The target was the COX assembly mitochondrial protein from Agaricomycetes.

Target sequence: MEDADLAQITAQPHMDTLSRREEDTLLKTTKAQALKDCDDLVKLFAECATGRTMSVAWACRKQHKDLQTCMYQYTSPENMEKVRAEYVRLRRQPIEP

Starting nanobody sequence: QVQLVETGGGLVQPGGSLRLSCTASGFLFFVSRMHWVRQAPGKGLEWLSSISPLGGTESYADSVKGRFTISRDNAKNTLYLQMNSLQPDDTAVYFCARIFRILPDPGFYYWGQGTQVTVSS

Folding the sequences together gives this model.
């Protein structure tokens, strides 16, 4: 039962499968890049929130929504699939000694 | 459907200027970072410039810094590239693009058909 090609697995590791740690790292990296690319929307939201002591949720709701929309372009399922595919491609390169 | 349409290319003499435009539709332009790239004959794509969604942050490649200026008009869904002091090396097809670069080797997500810029004496 256990002779299900361990050599085949080790010779060609799970190239399309990511560990939970890898998934968390890709998501964290994707969010960090999104924050960089959405920088002036982050700033606009922060300035709106900082300049107000009351009713931030209402007063800054447009700025928050615009930021969320910008961020979603990066974290959407569609974009995350592209990120995963590129990560797998790069990981395969270091596998060859 | 996402569309990006570049216009404003043409033939200019060295030292001349051109202003490229890119009209966008099919996505929320004002929440998107936008880019200009070019492809010279026989070469790969060269990234030139980007502008943040509201225009507060601009970035330029060293090859065009000081000569090119990126800008945007979110009310018109239009991206611009003002190109000054053009030289023959600037001859290329110019594209506006939406780029989602997360890793060192990203693919462009969308670009237009491009506009030809030719600089010759």
């Amino acid at each position: 039962m256990e002779d299900a090609d361990l050599a085949q697995i080790t010779a060609q590791p799970h190239m399309d499968t990511l560990s939970r740690r890898e998934e968390d790292t890709l998501l964290k990296t994707t969010k960090a890049q999104a924050l960089k690319d959405c920088d002036d929307l982050v700033k606009l939201f922060a300035e709106c929130a900082t300049g107000r002591t009351m009713s931030v949720a209402w007063a800054c709701r447009k700025q928050h929504k615009d930021l969320q929309t910008c961020m979603y372009q990066y974290t959407s399922p569609e974009n995350m699939e592209k990120v995963r595919a590129e990560y797998v491609r790069l990981r395969r390169q270091p596998i060859e000694p | 459907q996402v569309q990006l349409v570049e216009t404003g290319g043409g033939l200019v003499q060295p030292g001349g200027s051109l202003r490229l435009s890119c009209t966008a539709s099919g996505f929320l332009f004002f929440v998107s970072r936008m880019h200009w790239v070019r492809q010279a004959p026989g070469k790969g794509l060269e990234w030139l410039s980007s502008i943040s969604p509201l225009g507060g942050t601009e970035s330029y490649a060293d090859s065009v810094k000081g000569r090119f200026t990126i800008s945007r008009d979110n009310a018109k869904n239009t991206l611009y590239l003002q190109m000054n002091s053009l030289q023959p090396d600037d001859t290329a097809v110019y594209f506006c693009a939406r780029i989602f670069r997360i890793l060192p080797d990203p693919g462009f997500y969308y670009w237009g058909q491009g506009t030809q810029v030719t600089v010759s004496s």

All structures and binding effects were predicted by computation, not measured experimentally.

The first design carried P53W in CDR2 (residues are numbered sequentially along each chain) and was computed to be unfavorable. Pro53 had rested against target Leu41, whereas the mutant could not be placed reliably. The indole may have been too large for this site, and the starting design remained the parent.

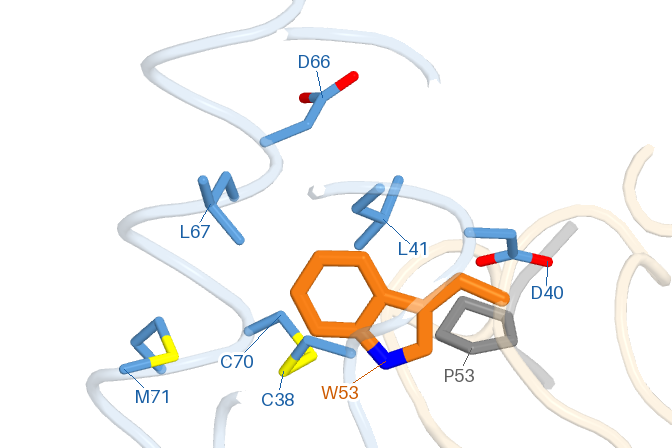
P53W overlaid on the parent's pose near target Asp40, Leu41 and Cys70, with the old side chain in gray, the new in orange and target residues in blue. These views use one predicted model apiece and draw its polar contacts as dashes; the text goes by what most predictions agree on, which may be fewer bonds.

The calculation strongly favored L28T in CDR1, and this design became the parent. Leu28 had only grazed target Thr69, and Thr28 made no persistent contact, so the contacts did not explain the gain. A β-branched residue may have suited the loop's conformation better.

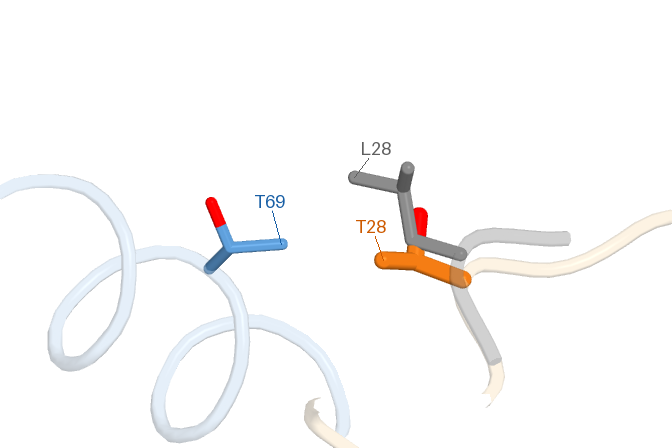
L28T beside target Thr69.

D105H in CDR3 was computed to be neutral and was not kept. Asp105 had formed a salt bridge with target Arg89 while lying near the like-charged Glu86; His105 instead lay against target Leu90. Removing an attraction and a repulsion together may have left little net effect.

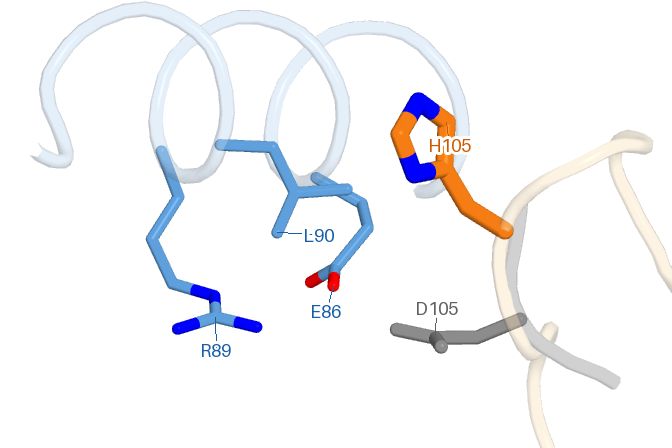
D105H with target Glu86, Arg89 and Leu90.

F30Y in CDR1 was favored by the calculation and carried forward. Phe30 had packed against target Asp66, and tyrosine preserved that contact while adding a hydrogen bond to the same residue. The hydroxyl probably helped by giving the acidic residue a polar partner without sacrificing the ring.

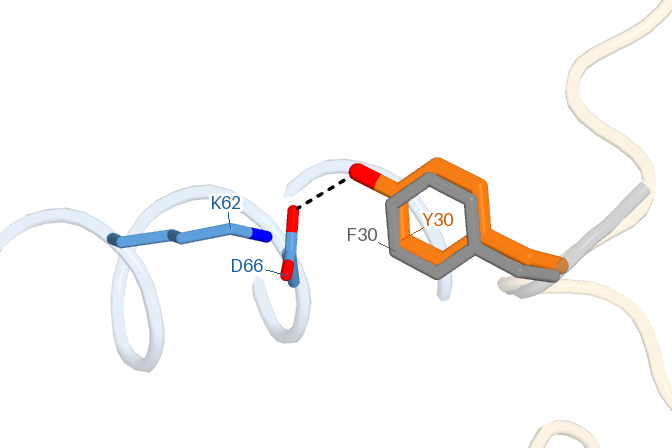
F30Y with target Lys62 and Asp66.

The calculation was indifferent to Y110V in CDR3, so tyrosine stayed. Tyr110 had hydrogen-bonded to target Lys82, and valine found no lasting partner, which suggested that this bond contributed little.

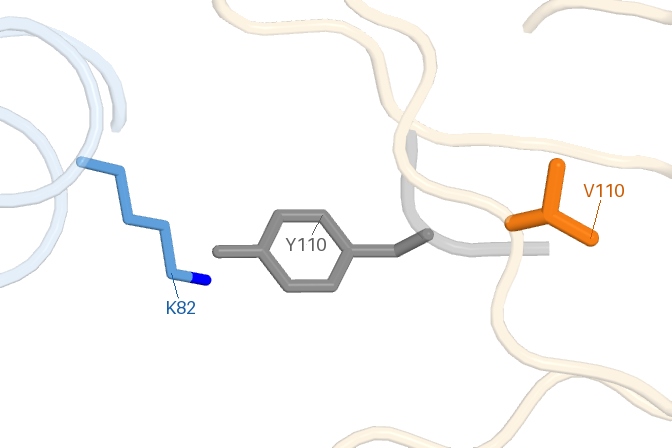
Y110V near target Lys82.

L103W, also in CDR3, was neither favored nor disfavored and was set aside. Leu103 had touched target Glu86 and Tyr87, while tryptophan met Leu26 and Tyr87. The larger side chain thus exchanged one neighbor for another with no evident benefit.

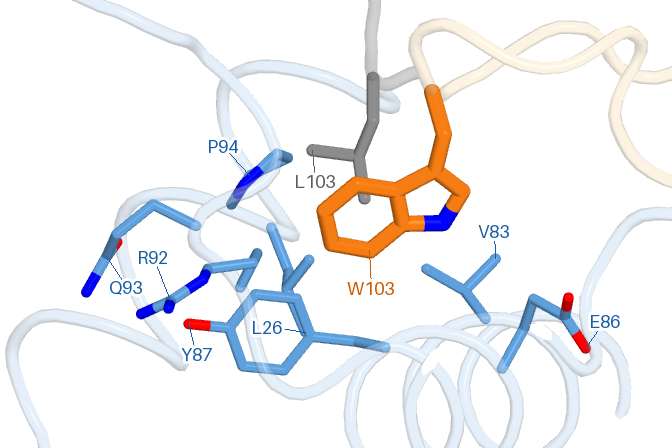
L103W among target Leu26, Val83, Glu86 and Tyr87.

Reversing a CDR3 charge with R101D was computed to be neutral, and the parent was retained. Both side chains merely brushed target Gln33, although binder Leu103 gained a contact with target Val83. Charge seemed unimportant at so peripheral a position.

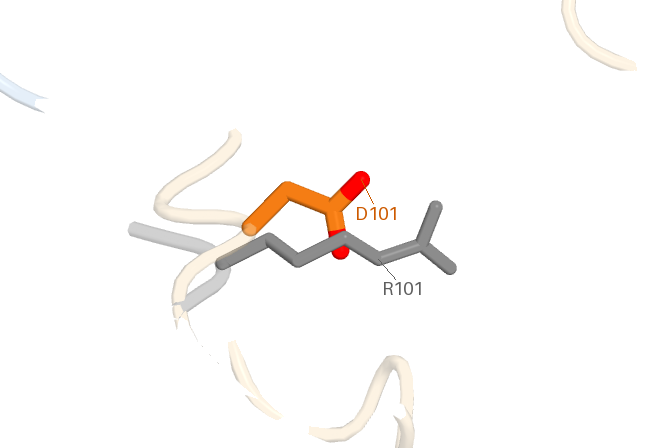
R101D, with no target residue near enough to be drawn.

D105E left the prediction essentially unchanged and was not adopted. Glutamate lengthened the side chain by one methylene but, like aspartate, held a negative charge close to target Glu86.

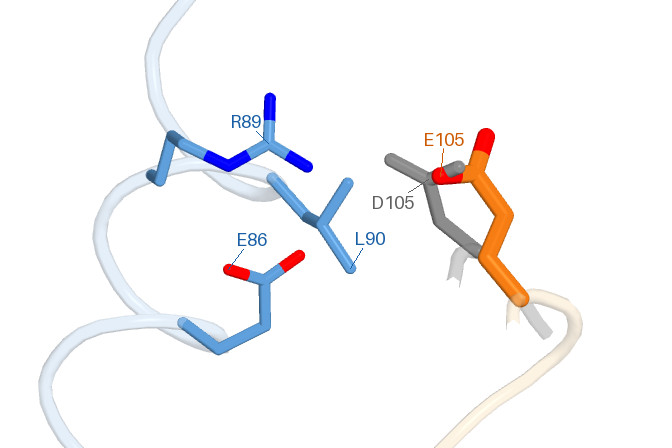
D105E with target Glu86, Arg89 and Leu90.

V31H in CDR1 was strongly disfavored by the calculation. Val31 had nestled among target Leu41, Asp66, Thr69 and Cys70; histidine kept only the last two, along with the backbone hydrogen bond to target Gln73. Binder Tyr30 also lost its packing and hydrogen bond with target Asp66, and binder Arg33 its bond to the backbone of target Asp37. The larger, more polar ring apparently fitted poorly and displaced its neighbors.

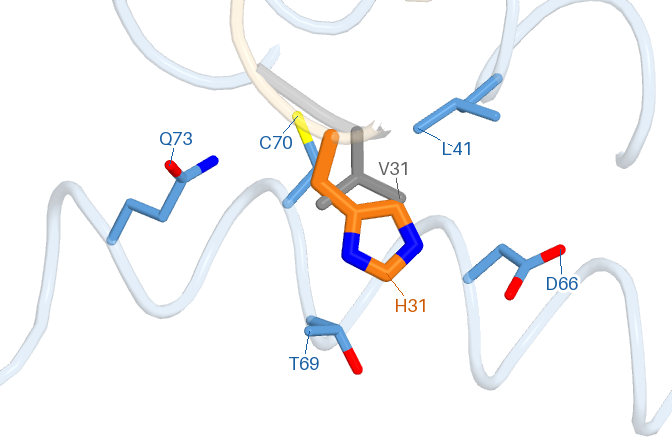
V31H among target Leu41, Asp66, Thr69, Cys70 and Gln73.

At the same position, V31A was computed to be neutral, and valine was retained. Alanine also gave up target Leu41 and Asp66 while keeping Thr69, Cys70 and the bond to Gln73. Here, however, the neighboring interactions survived, and binder Thr28 gained contact with target Thr69. The histidine penalty therefore probably reflected crowding more than the loss of valine's contacts.

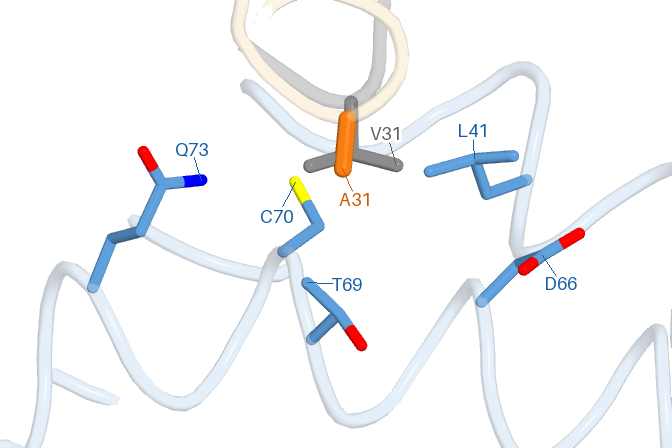
V31A among target Leu41, Asp66, Thr69, Cys70 and Gln73.

S52R in CDR2 was computed to be highly unfavorable. Ser52 had hydrogen-bonded to target Asp40; arginine lay against that residue and formed salt bridges with both it and Asp39. Although binder Thr28 also reached target Thr69, binder Arg33 lost its packing and hydrogen bond with target Asp37, and binder Leu54 its backbone bond to Asp40. The added charge pairs seemingly could not repay the disruption of a close-fitting polar network.

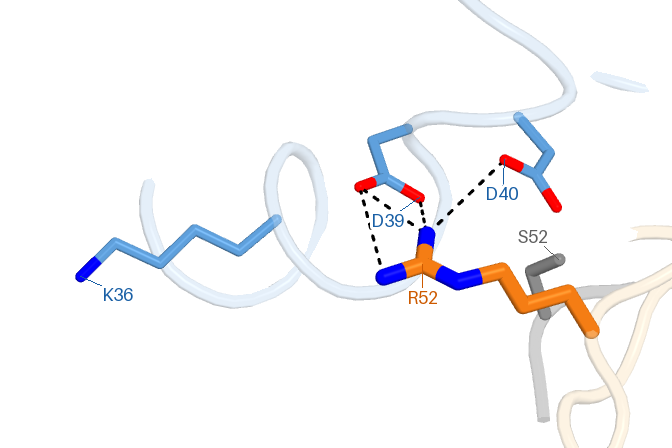
S52R with target Lys36, Asp39 and Asp40.

The calculation disfavored G55N in the same loop. In the parent, the backbones of Leu54, Gly55 and Gly56 all hydrogen-bonded to target Asp40. Asparagine abolished these bonds and the packing of Leu54 against Asp40, with only a contact between binder Thr28 and target Thr69 in return. Glycine probably allowed the turn to wrap closely around the carboxylate.

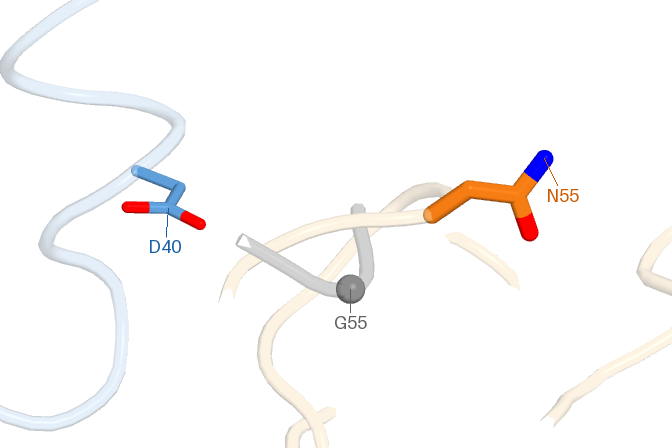
G55N beside target Asp40.

F27S in CDR1 made no appreciable computed difference and was not kept. Phe27 had scarcely reached target Gln73, and serine had no stable contact, so the ring appeared dispensable at the interface. Elsewhere, binder Pro104 and Asp105 came to rest against target Leu90 and Glu86, respectively.

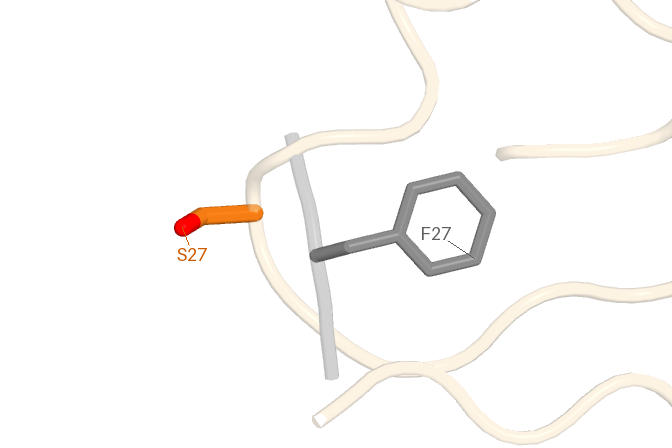
F27S with the parent overlaid on the new pose and no target residue close enough to show.

P106K in CDR3 was computed to be neutral, leaving the parent in place. Pro106 had no consistent target partner, whereas lysine lay against target Leu90, and binder Thr28 met target Thr69. These additions were apparently too modest to matter.

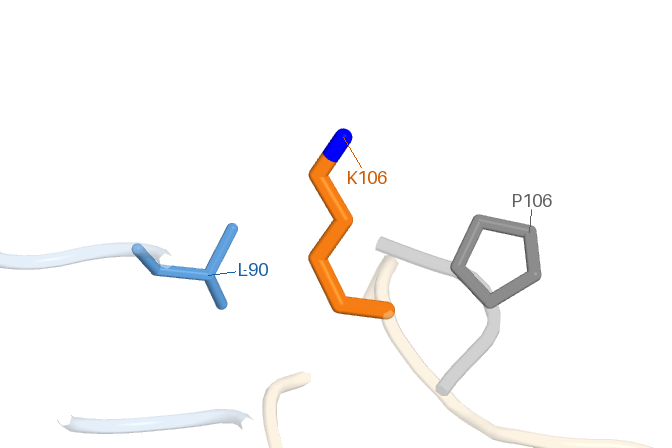
P106K beside target Leu90.

The calculation showed no preference for T28I over the parent, and threonine stayed. Thr28 had skimmed target Thr69 and Gln73, and isoleucine skimmed only Thr69. Because isoleucine matched threonine where its isomer leucine had fared much worse, β-branching seemed more relevant than polarity or size.

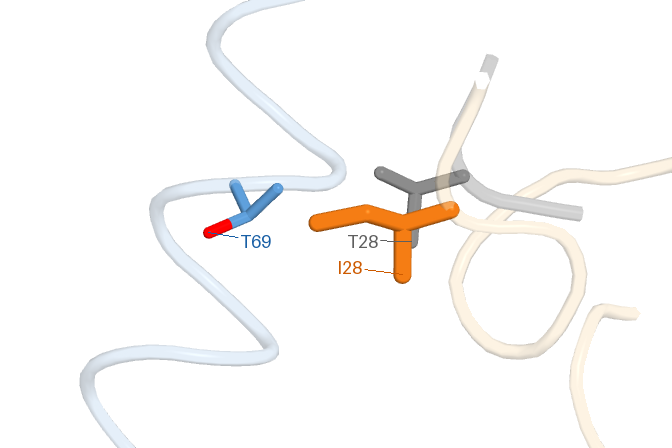
T28I beside target Thr69.

P106I was computed to be favorable and gave the new parent. Where proline had made no lasting contact, isoleucine packed against target Glu86, Tyr87 and Leu90. Binder Thr28 and Leu103 also gained contacts with target Thr69 and Thr29, respectively. Since lysine had brought no gain, the benefit probably came from fitting a branched hydrophobic group against this helical face, rather than simply from removing proline.

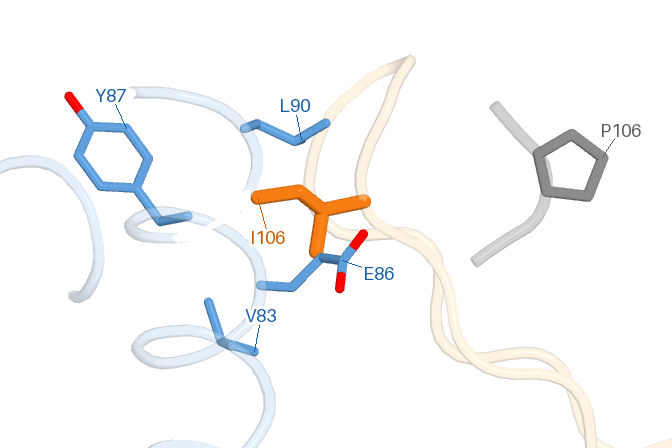
P106I with target Val83, Glu86, Tyr87 and Leu90, the parent overlaid on the new pose.

F108D in CDR3 was disfavored by the calculation and discarded. Phe108 had covered target Lys82, Val83 and Glu86, but aspartate made only glancing contact with Lys82. Binder Ile106 gained target Val83, while binder Thr28 lost target Thr69. The penalty likely arose from losing the aromatic surface, perhaps compounded by bringing a negative charge toward Glu86.

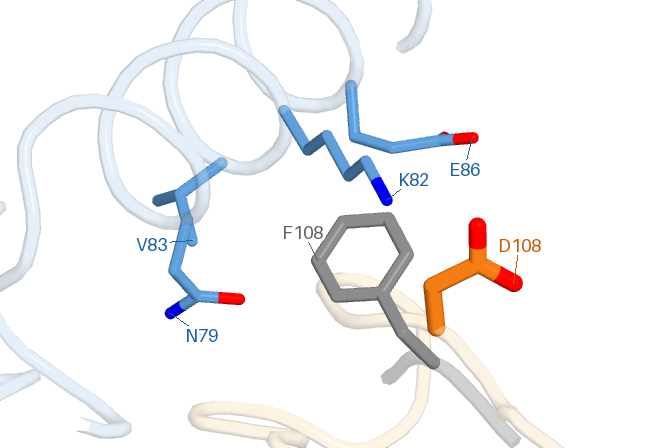
F108D with target Asn79, Lys82, Val83 and Glu86.

The best design combined the mutations L28T, F30Y and P106I. It was strongly favored over the starting nanobody, and its interface was predicted with confidence.

Final sequence: QVQLVETGGGLVQPGGSLRLSCTASGFTFYVSRMHWVRQAPGKGLEWLSSISPLGGTESYADSVKGRFTISRDNAKNTLYLQMNSLQPDDTAVYFCARIFRILPDIGFYYWGQGTQVTVSS

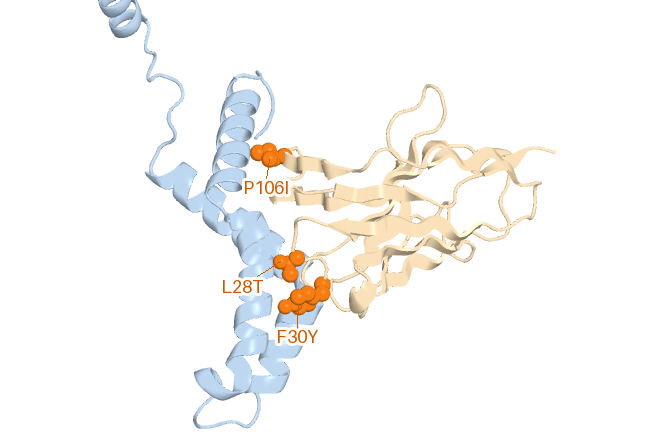
The final complex, with the target in pale blue, the binder in pale orange and side chains that differ from the start as orange spheres.

Overall, the predictions favored a binder that engaged the target's helices with all three loops. In CDR2, they favored a compact turn, with Ser52 and the backbone around Gly55 holding target Asp40, and Pro53 against target Leu41. In CDR1, they favored a β-branched residue at 28, tyrosine at 30 to bond with target Asp66, and a small nonpolar residue at 31. In CDR3, hydrophobic Ile106 and aromatic Phe108 suited the target surface from Lys82 to Leu90. Further modelled contacts, not tested by mutation, joined binder Arg33 to target Asp37 and Asp39, and binder Ser32, Arg98 and Phe100 to target Gln73.

The substitutions tried at binder positions 27, 101, 103, 105 and 110 mattered little. The predictions argued against bulky residues at 31, 52 and 53, against replacing Gly55 and against an acid at 108; even new salt bridges were disfavored when they came at the expense of existing hydrogen bonds.